The target is a DeoR/GlpR family DNA-binding transcription regulator from Spiroplasma, and the sequence used here may be just one domain of it. The site is a strand flanked by a helix and several hydrophobic side chains, and the binder is a 65-residue minibinder.

Target sequence: MLEKNDVIFVGAGSTCEIFVTLIDKPIKIVTNSFRILQLAKDNPNVQYNVLFGGKLREKSQAFYGSFCEESLSLIQFSKVIFSANTIDKTGSVFKSNEEEARVELAALARVQVKILLADSMKFDKIGFFKFYDVKDASYLVTDRPEVIKQYYFNVKVI

Starting binder: MSEYERVVLFWLEEMGYELVSLEIPKEGEPPGRITLWNREKGEAIIIYVDEEGRELRRETYRRRR

Predicted structure:
Amino acid sequence: MLEKNDVIFVGAGSTCEIFVTLIDKPIKIVTNSFRILQLAKDNPNVQYNVLFGGKLREKSQAFYGSFCEESLSLIQFSKVIFSANTIDKTGSVFKSNEEEARVELAALARVQVKILLADSMKFDKIGFFKFYDVKDASYLVTDRPEVIKQYYFNVKVI
Amino acid sequence: MSEYERVVLFWLEEMGYELVSLEIPKEGEPPGRITLWNREKGEAIIIYVDEEGRELRRETYRRRR
């Protein structure tokens, strides 16, 4: 799924953290998350790693705000990797915090390949702030693709 | 908690700066860079760090008014 020399944005969240530890091609990472930054630094396949700041949300250890959003909107990502707190039966994607969602939206705005990560436990649940729809993603990556395909979200499930 | 995180949190919480960016280059190609901004002072600081996050040097820039 990743290709050599990709420039990717990776959002905050434990599913994204696991993704970073598994990267096996030389790539560059941009993020707003301290945890992603550290994991990327520890992965020898990450050739360059930058965090854009702003205001820090201590609960998630992720940066947010208009400065962060503006910085990300100037970058041409080849792929964006992001996650959800929950996804409902209709394919609505939720985050618990609007300001963090806006950072991810800024990264998503200029990319063709959008990779949504969600384990099977995130599905069929109500969320707080809808920011995305599964059908707009390029891929939905999950631990149980055969179960998740039964929702028929009109997205490639892998 | 990494040394990068400790340095950033110190400047945010104790010194009243905002983080602009934290850049970590390819392994073996130090230094990394922590860029900070203080809007009230009109001051930017670039802290250059080794691969462990330890400060090597810093540069301070003030906006002329």
């Amino acid at each position: 799924m990743l290709e050599k020399n990709d420039v990717i944005f990776v959002g905050a969240g434990s599913t994204c953290e696991i993704f970073v530890t598994l990267i096996d091609k030389p790539i560059k990472i941009v993020t707003n998350s301290f945890r992603i930054l550290q994991l990327a630094k520890d992965n020898p396949n990450v050739q360059y790693n930058v965090l854009f700041g702003g205001k820090l949300r201590e609960k998630s250890q992720a940066f947010y705000g208009s400065f962060c959003e503006e910085s990300l909107s100037l970058i041409q990502f080849s792929k964006v990797i992001f996650s959800a707190n929950t996804i409902d039966k209709t394919g609505s994607v939720f985050k618990s915090n609007e300001e963090e969602a806006r950072v991810e939206l800024a990264a998503l705005a200029r990319v063709q390949v959008k990779i949504l990560l969600a384990d099977s436990m995130k599905f069929d649940k109500i969320g707080f702030f809808k920011f995305y729809d599964v059908k707009d993603a390029s891929y939905l990556v999950t631990d149980r693709p055969e179960v998740i395909k039964q929702y028929y979200f009109n997205v490639k499930v892998i | 908690m990494s040394e990068y995180e400790r340095v950033v949190l110190f400047w945010l919480e104790e010194m009243g700066y905002e983080l602009v960016s934290l850049e970590i280059p390819k392994e073996g190609e130090p230094p990394g860079r922590i860029t900070l901004w203080n809007r009230e002072k009109g001051e930017a600081i670039i802290i250059y760090v080794d691969e462990e996050g330890r400060e090597l040097r810093r540069e301070t820039y003030r906006r002329r008014r």

In the starting complex, the binder's first strand runs alongside the target, with binder L19, V20, L22, I24 and K26 forming backbone hydrogen bonds to target G54, G53, L51, N49 and Q47, respectively. The binder's first helix rests against target F34, K41 and F63. Nothing here has been assayed: the structures and all effects on binding are model predictions. Each mutant is built on the running best, initially the starting binder, and compared with it.

L22I is predicted to improve binding. The binder's leucine sits mid-strand against target L37, and isoleucine keeps that contact and the backbone hydrogen bond to target L51 while also reaching target F34. Beta-branched side chains favor strands, so the gain may reflect backbone preference as well as hydrophobic fit. This mutant becomes the running best.

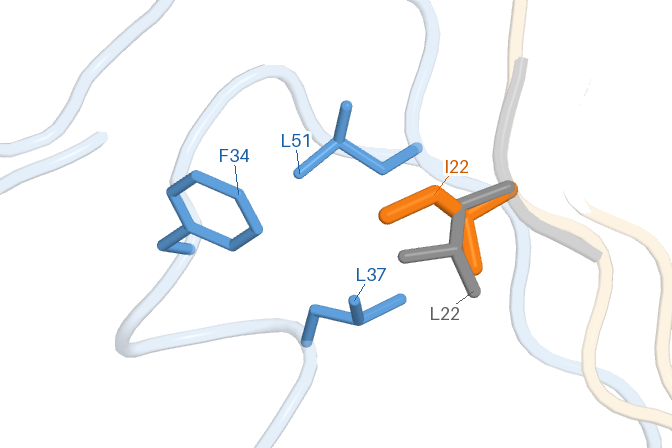
L22I beside target F34, L37 and L51, with the old side chain in gray, the new one in orange and target residues in blue. In every panel, a dashed line is a polar contact in that particular model; the discussion ignores those that don't recur across predictions.

P25G is predicted to be neutral. Proline, at the end of the binder strand, leans on target Y48, whereas glycine only grazes Y48 and Q47. Next door, binder K26 gains a hydrogen bond to the backbone of target K41 and a contact with target V46, so the loss and the gains may cancel. The mutation is not kept.

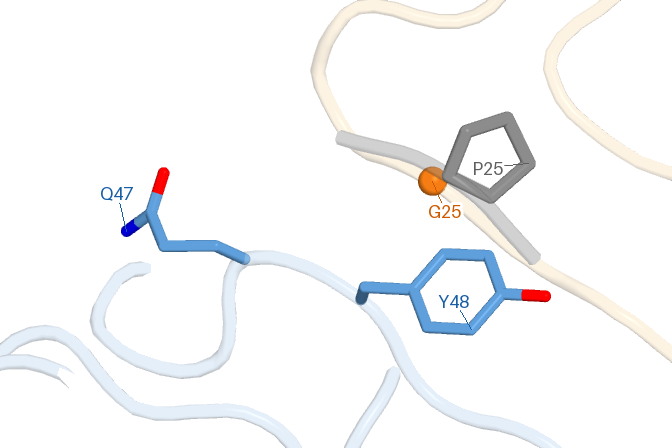
P25G with target Q47 and Y48.

L19Y is expected to reduce affinity sharply. Leucine, near the start of the binder strand, nestles against target G53 and F63 while its backbone bonds to target G54. Tyrosine loses all of this and lies against target F67, as binder V20 shifts from F67 to G53 and F63. The ring probably does not fit where leucine did and pulls this end of the strand out of place. L19 stays.

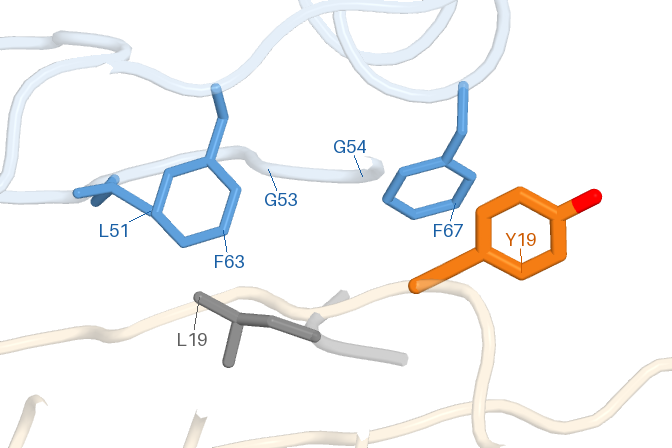
L19Y among target L51, G53, G54, F63 and F67.

E5Q/L12K outperforms the running best in silico. Both positions lie in the binder's first helix. Glutamine keeps the glutamate's contact with target F34 and adds a hydrogen bond to target Q61, which its amide can donate as well as accept. L12 only brushes target L56 and F63 here, and lysine makes no lasting contact. The new hydrogen bond is a plausible explanation, but neither mutation is tested alone. Both are carried forward.

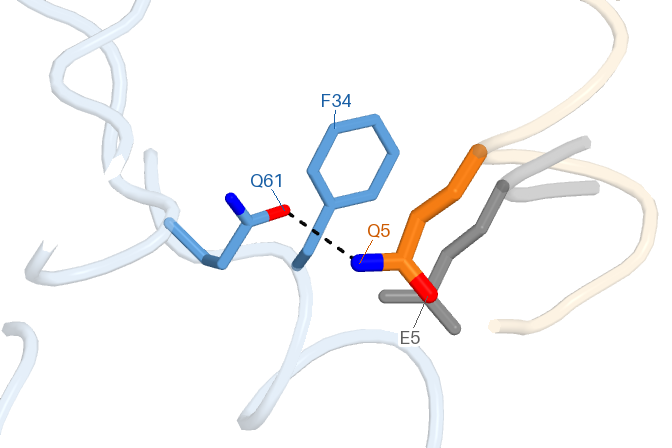
E5Q with target F34 and Q61.

S2H/I22Y is predicted to impair binding. Histidine, near the binder's N terminus, is as loosely associated with target Q38 as serine was. Tyrosine at 22 keeps the backbone bond and lies against target L37 and L51. Elsewhere, binder L19 reaches target L51 and binder K26 bonds to the backbone of target P44, while binder E51 loses its backbone bond to target K41. A bulky ring may force the strand to resettle, although S2H could share the blame. Neither is adopted.

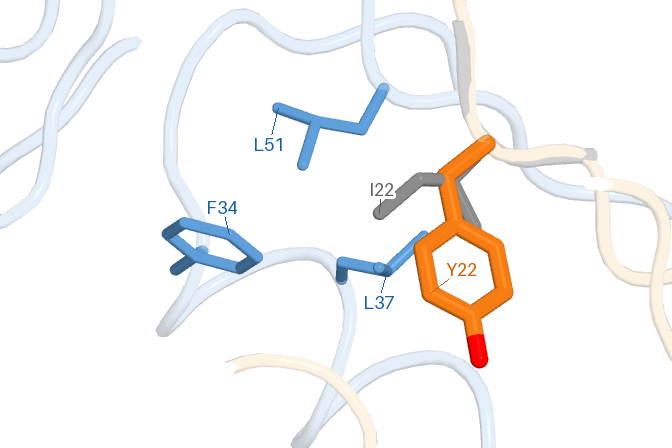
I22Y with target F34, L37 and L51.

E13N leaves predicted binding unchanged. In the starting complex this helix glutamate lies near the like charge of target E58, so removing it could relieve repulsion. Here, however, neither glutamate nor asparagine holds a steady contact with the target, which suggests the charges interact little. E13 remains.

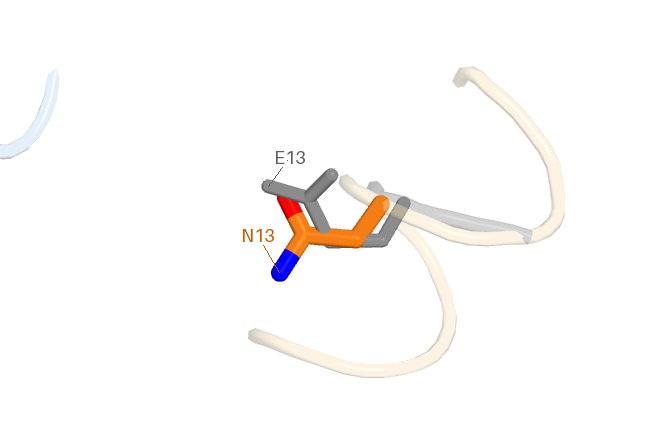
E13N, with no target residue near enough to be drawn.

P25D is expected to enhance affinity. Proline makes only glancing contact with target Q47 and Y48 in this comparison, whereas aspartate settles against Y48, which binder E23 no longer lies against. Binder K26 gains contact with target K41 and hydrogen bonds to the backbones of K41 and N43. Removing proline may free the following loop to seat itself, but glycine also removed it without a predicted benefit, so a side chain that reaches Y48 probably matters too. D25 joins the running best.

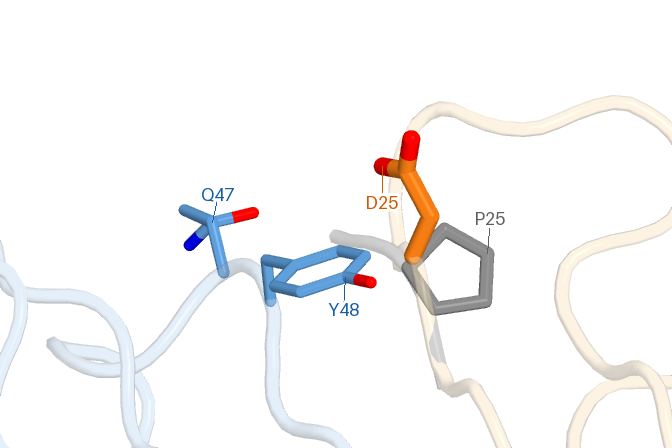
P25D with target Q47 and Y48.

For Y4F, the predicted effect is neutral. Either ring, projecting from the binder's first helix, rests against target K41, so the hydroxyl appears dispensable. K41 exchanges a hydrogen bond with the backbone of binder E51 for a salt bridge with binder E52, apparently an even trade. Y4 is retained.

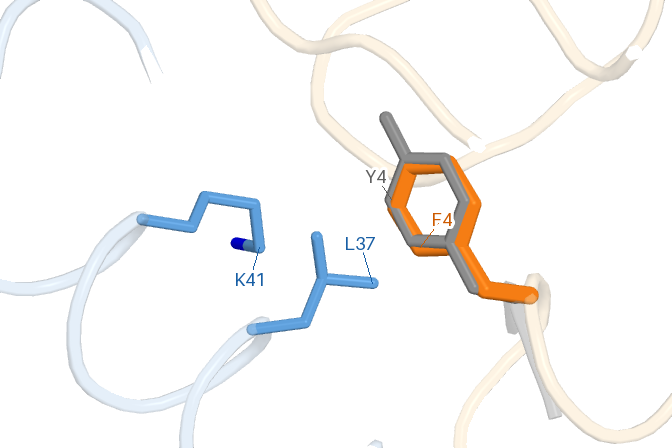
Y4F with target L37 and K41.

L19R/E23L underperforms in silico by a wide margin. Like tyrosine, arginine at 19 leaves target G53 and F63 for F67 and loses the backbone bond to target G54. Binder K12 and V20 move into the vacated region without rescuing the result. Leucine at 23 touches target Y48 but gives up the glutamate's hydrogen bond to it and the contact with target V50. The resemblance to L19Y points to the charged residue at 19 as the main cause, though the pair cannot be separated. Both are discarded.

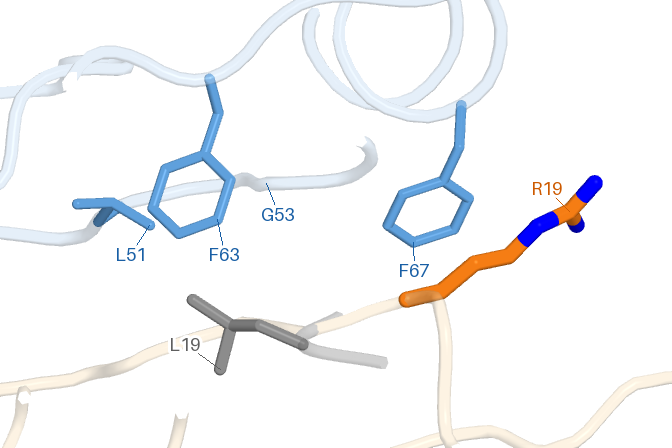
L19R among target L51, G53, F63 and F67.

E27K is expected neither to enhance nor to reduce affinity. This binder loop position only skims target Q47 with either side chain, so reversing its charge probably has little to act on. The running best is unchanged.

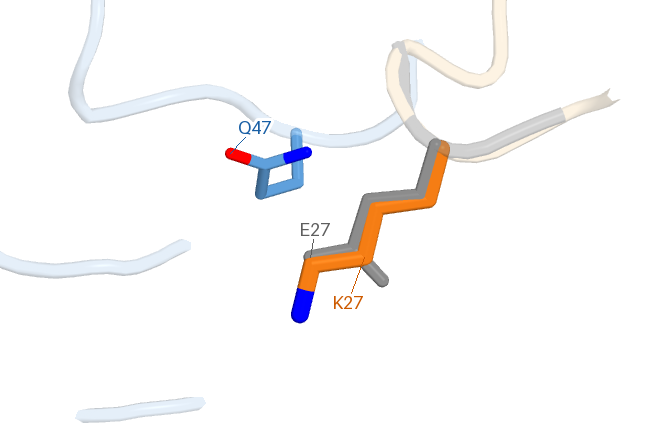
E27K with target Q47.

E23M performs on a par with the running best in silico. Methionine keeps the binder strand's contact with target V50 but cannot reproduce the glutamate's hydrogen bond to target Y48. That bond seems to be worth little, as is common for polar contacts that compete with water. The mutation is set aside.

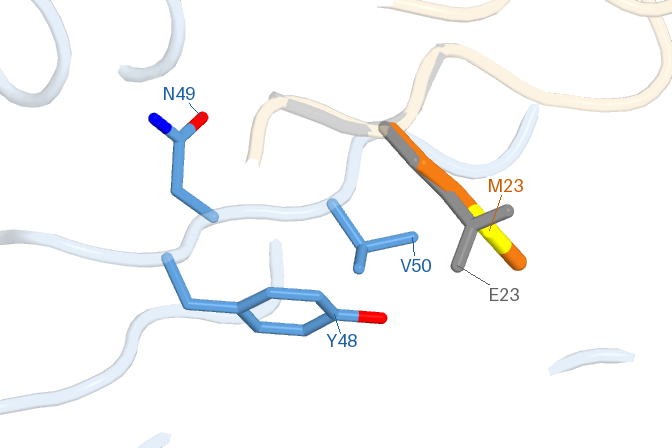
E23M with target Y48, N49 and V50.

D25N is predicted to be neutral. Asparagine is nearly the same shape as aspartate and lies against target Y48 in the same way. The earlier gain at this binder position therefore seems not to depend on negative charge. D25 stays.

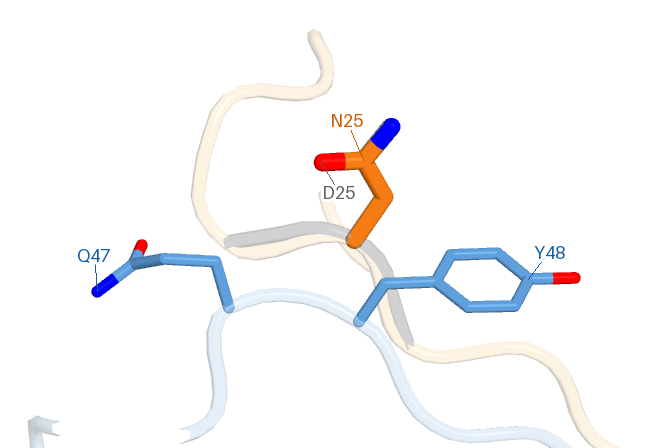
D25N with target Q47 and Y48.

With E18L/L19M, predicted affinity holds steady. Leucine at 18 contacts target G54 and F67, where glutamate scarcely reached G54. Methionine at 19 preserves the contacts with target G53 and F63 and the backbone bond to G54, and also touches target L51. Binder I22 meets target F34, while binder Y4 and E51 let go of target K41. A flexible hydrophobic chain can apparently stand in for L19, at least alongside L18. Neither mutation is carried forward.

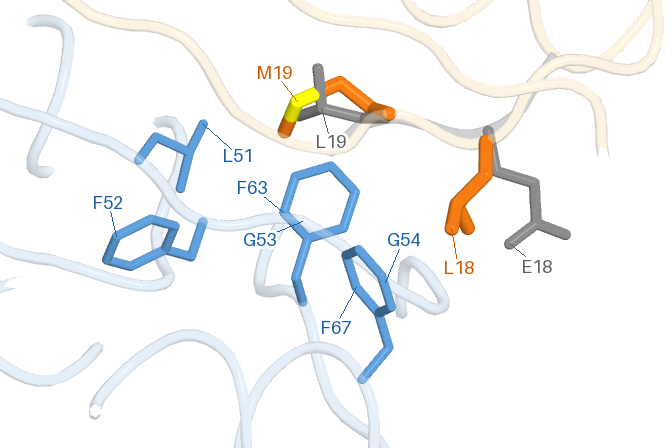
L19M and E18L among target L51, F52, G53, G54, F63 and F67.

L19Q is predicted to be deleterious. Glutamine, like tyrosine and arginine, ends up against target F67 and loses the G53 and F63 contacts and the backbone bond to G54. Binder V20 again shifts toward G53 and F63, and binder K12 bonds to the G54 backbone. Because glutamine is close to methionine in size, its polarity is the likely problem in this hydrophobic spot. The running best keeps leucine.

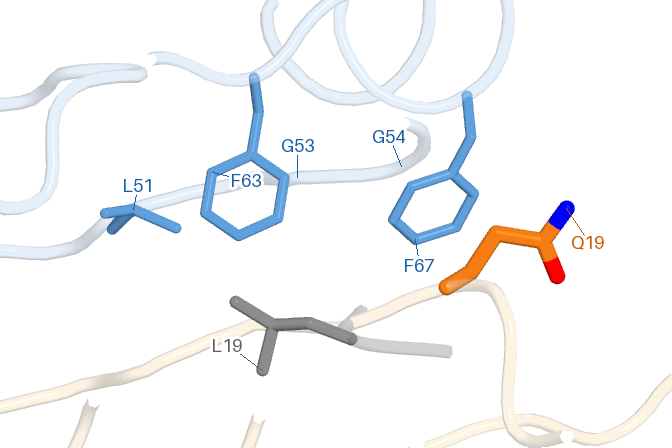
L19Q among target L51, G53, G54, F63 and F67.

L9Y/E23Q makes no clear difference to predicted binding. Tyrosine reaches from the binder helix to lie against target L56, which leucine only grazed, and hydrogen bonds to target Q61. Glutamine at 23 keeps the hydrogen bond to target Y48, but now rests against Y48 instead of V50. The contacts do not explain why the additions bring no gain, and the pair is not kept.

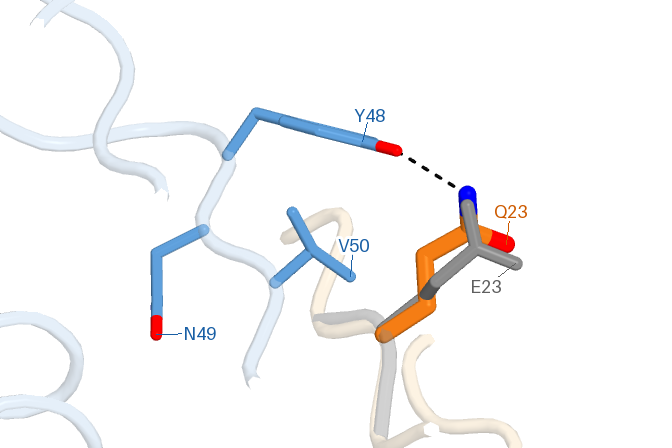
E23Q with target Y48, N49 and V50.

E18Y/K26Q matches the running best in silico. Tyrosine at 18 finds no stable partner on the target. In the binder loop, glutamine at 26 keeps the lysine's hydrogen bonds to the backbones of target K41 and V46, along with its own backbone bond to target Q47. It loses the bond to target N43 and the close fit against K41 and V46. A long hydrogen-bond donor may be enough here, even without a charge. The running best stands.

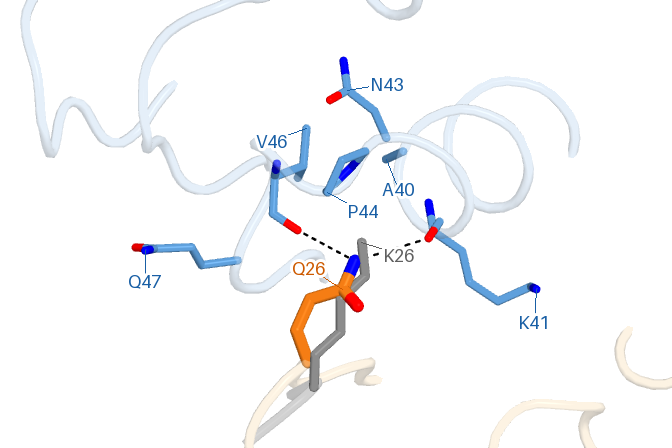
K26Q among target A40, K41, N43, P44, V46 and Q47.

E18M/E23R is predicted to be neutral. Methionine at 18 touches target G54 and F67, as leucine did. Arginine at 23 lies against target Y48 without the glutamate's hydrogen bond or its V50 contact, and binder E51 loses its backbone bond to target K41. Unless opposing effects cancel, both strand positions tolerate very different chemistry. Neither mutation is retained.

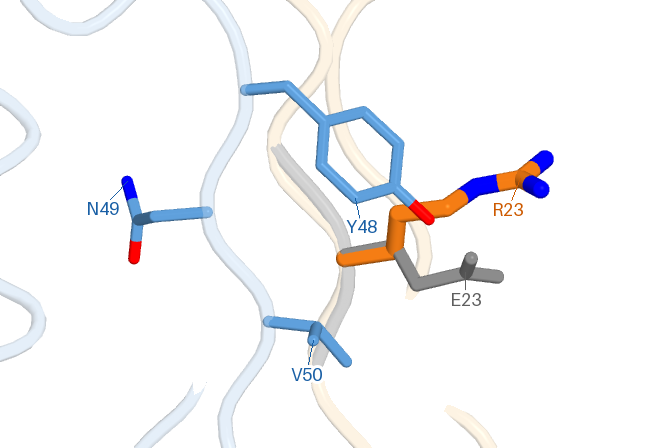
E23R with target Y48, N49 and V50.

Q5M/L9M is not expected to change affinity. Methionine at 5 stays against target F34 and replaces the hydrogen bond to target Q61 with a nonpolar contact, while methionine at 9 reaches target L56. Binder I22 touches F34, and binder E51 loses its bond to target K41. The added hydrophobic contact may offset the lost hydrogen bonds, and it shows that the bond to Q61 is not indispensable in the model. The pair is left behind.

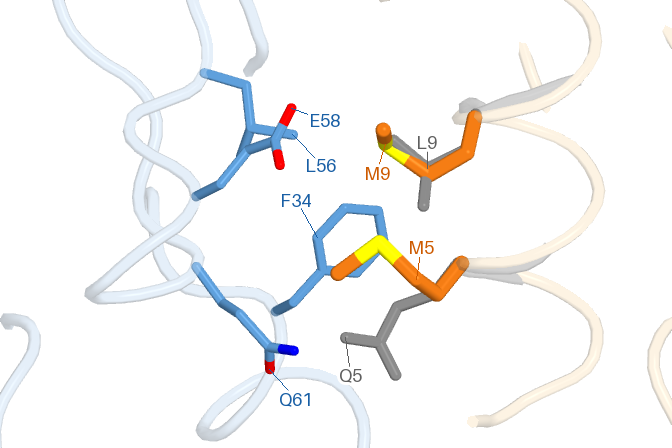
Q5M and L9M with target F34, L56, E58 and Q61.

S21D/K26P is predicted to impair binding severely. The model cannot place this mutant on the target with confidence, so its contacts are unknown. In the running best, binder S21 lies against target F52, and binder K26 bonds to the backbones of target K41, N43, V46 and Q47. Proline has neither a backbone NH nor a side-chain donor for such bonds, while aspartate is a poor strand former and would put a charge beside an aromatic ring. Either could be responsible, and both are rejected.

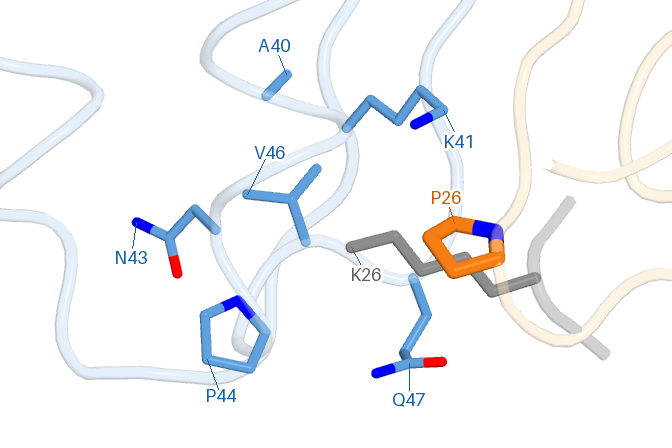
K26P, laid onto the earlier design's pose, among target A40, K41, N43, P44, V46 and Q47.

The best design overall is E5Q/L12K/L22I/P25D. It far outperforms the starting binder in silico, and its interface is predicted with confidence.

Final binder: MSEYQRVVLFWKEEMGYELVSIEIDKEGEPPGRITLWNREKGEAIIIYVDEEGRELRRETYRRRR

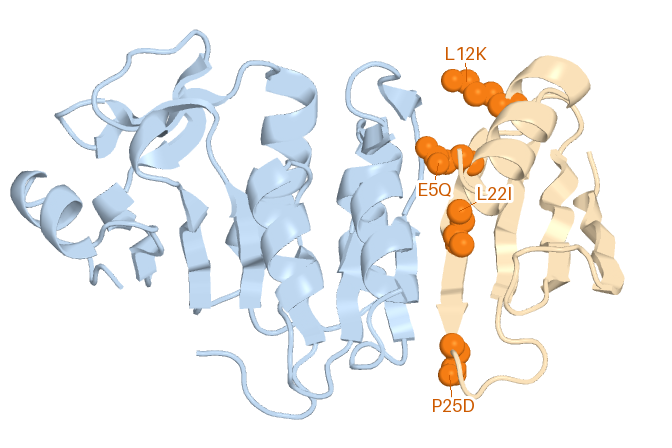
The whole final complex, with the target in pale blue, the binder in pale orange and the side chains that differ from the start as orange spheres.

For this target, the predictions favor a binder strand that pairs with the backbone from target Q47 to G54, through binder positions 19, 20, 22, 24 and 26. Position 19 is the most clearly sensitive. It calls for an aliphatic side chain against target G53 and F63, either leucine or apparently methionine, whereas tyrosine, arginine and glutamine all displace it in the models. At 22, isoleucine is favored against target L37, and the mutant carrying tyrosine there fares worse. V20 against target F67 and I24 against target L37 and K41 complete the hydrophobic contacts of the strand, though neither is varied.

At the strand's far end, the predictions favor aspartate or asparagine at 25, against target Y48, over proline or glycine. Position 26 suits a long donor, lysine or glutamine, that can reach the target backbone around K41 and V46. Proline at 26 and aspartate at 21 are best avoided, although they are only tested together.

In the binder helix, the favored arrangement has an aromatic ring at 4 against target K41, V8 against target F34, and glutamine or possibly methionine at 5 spanning target F34 and Q61, with lysine at 12 as its companion. Positions 9, 13, 18, 23 and 27 appear permissive, and added contacts or altered charges there bring no predicted gain. The models favor preserving the strand pairing and the fit of its hydrophobic side chains over adding contacts at the edges.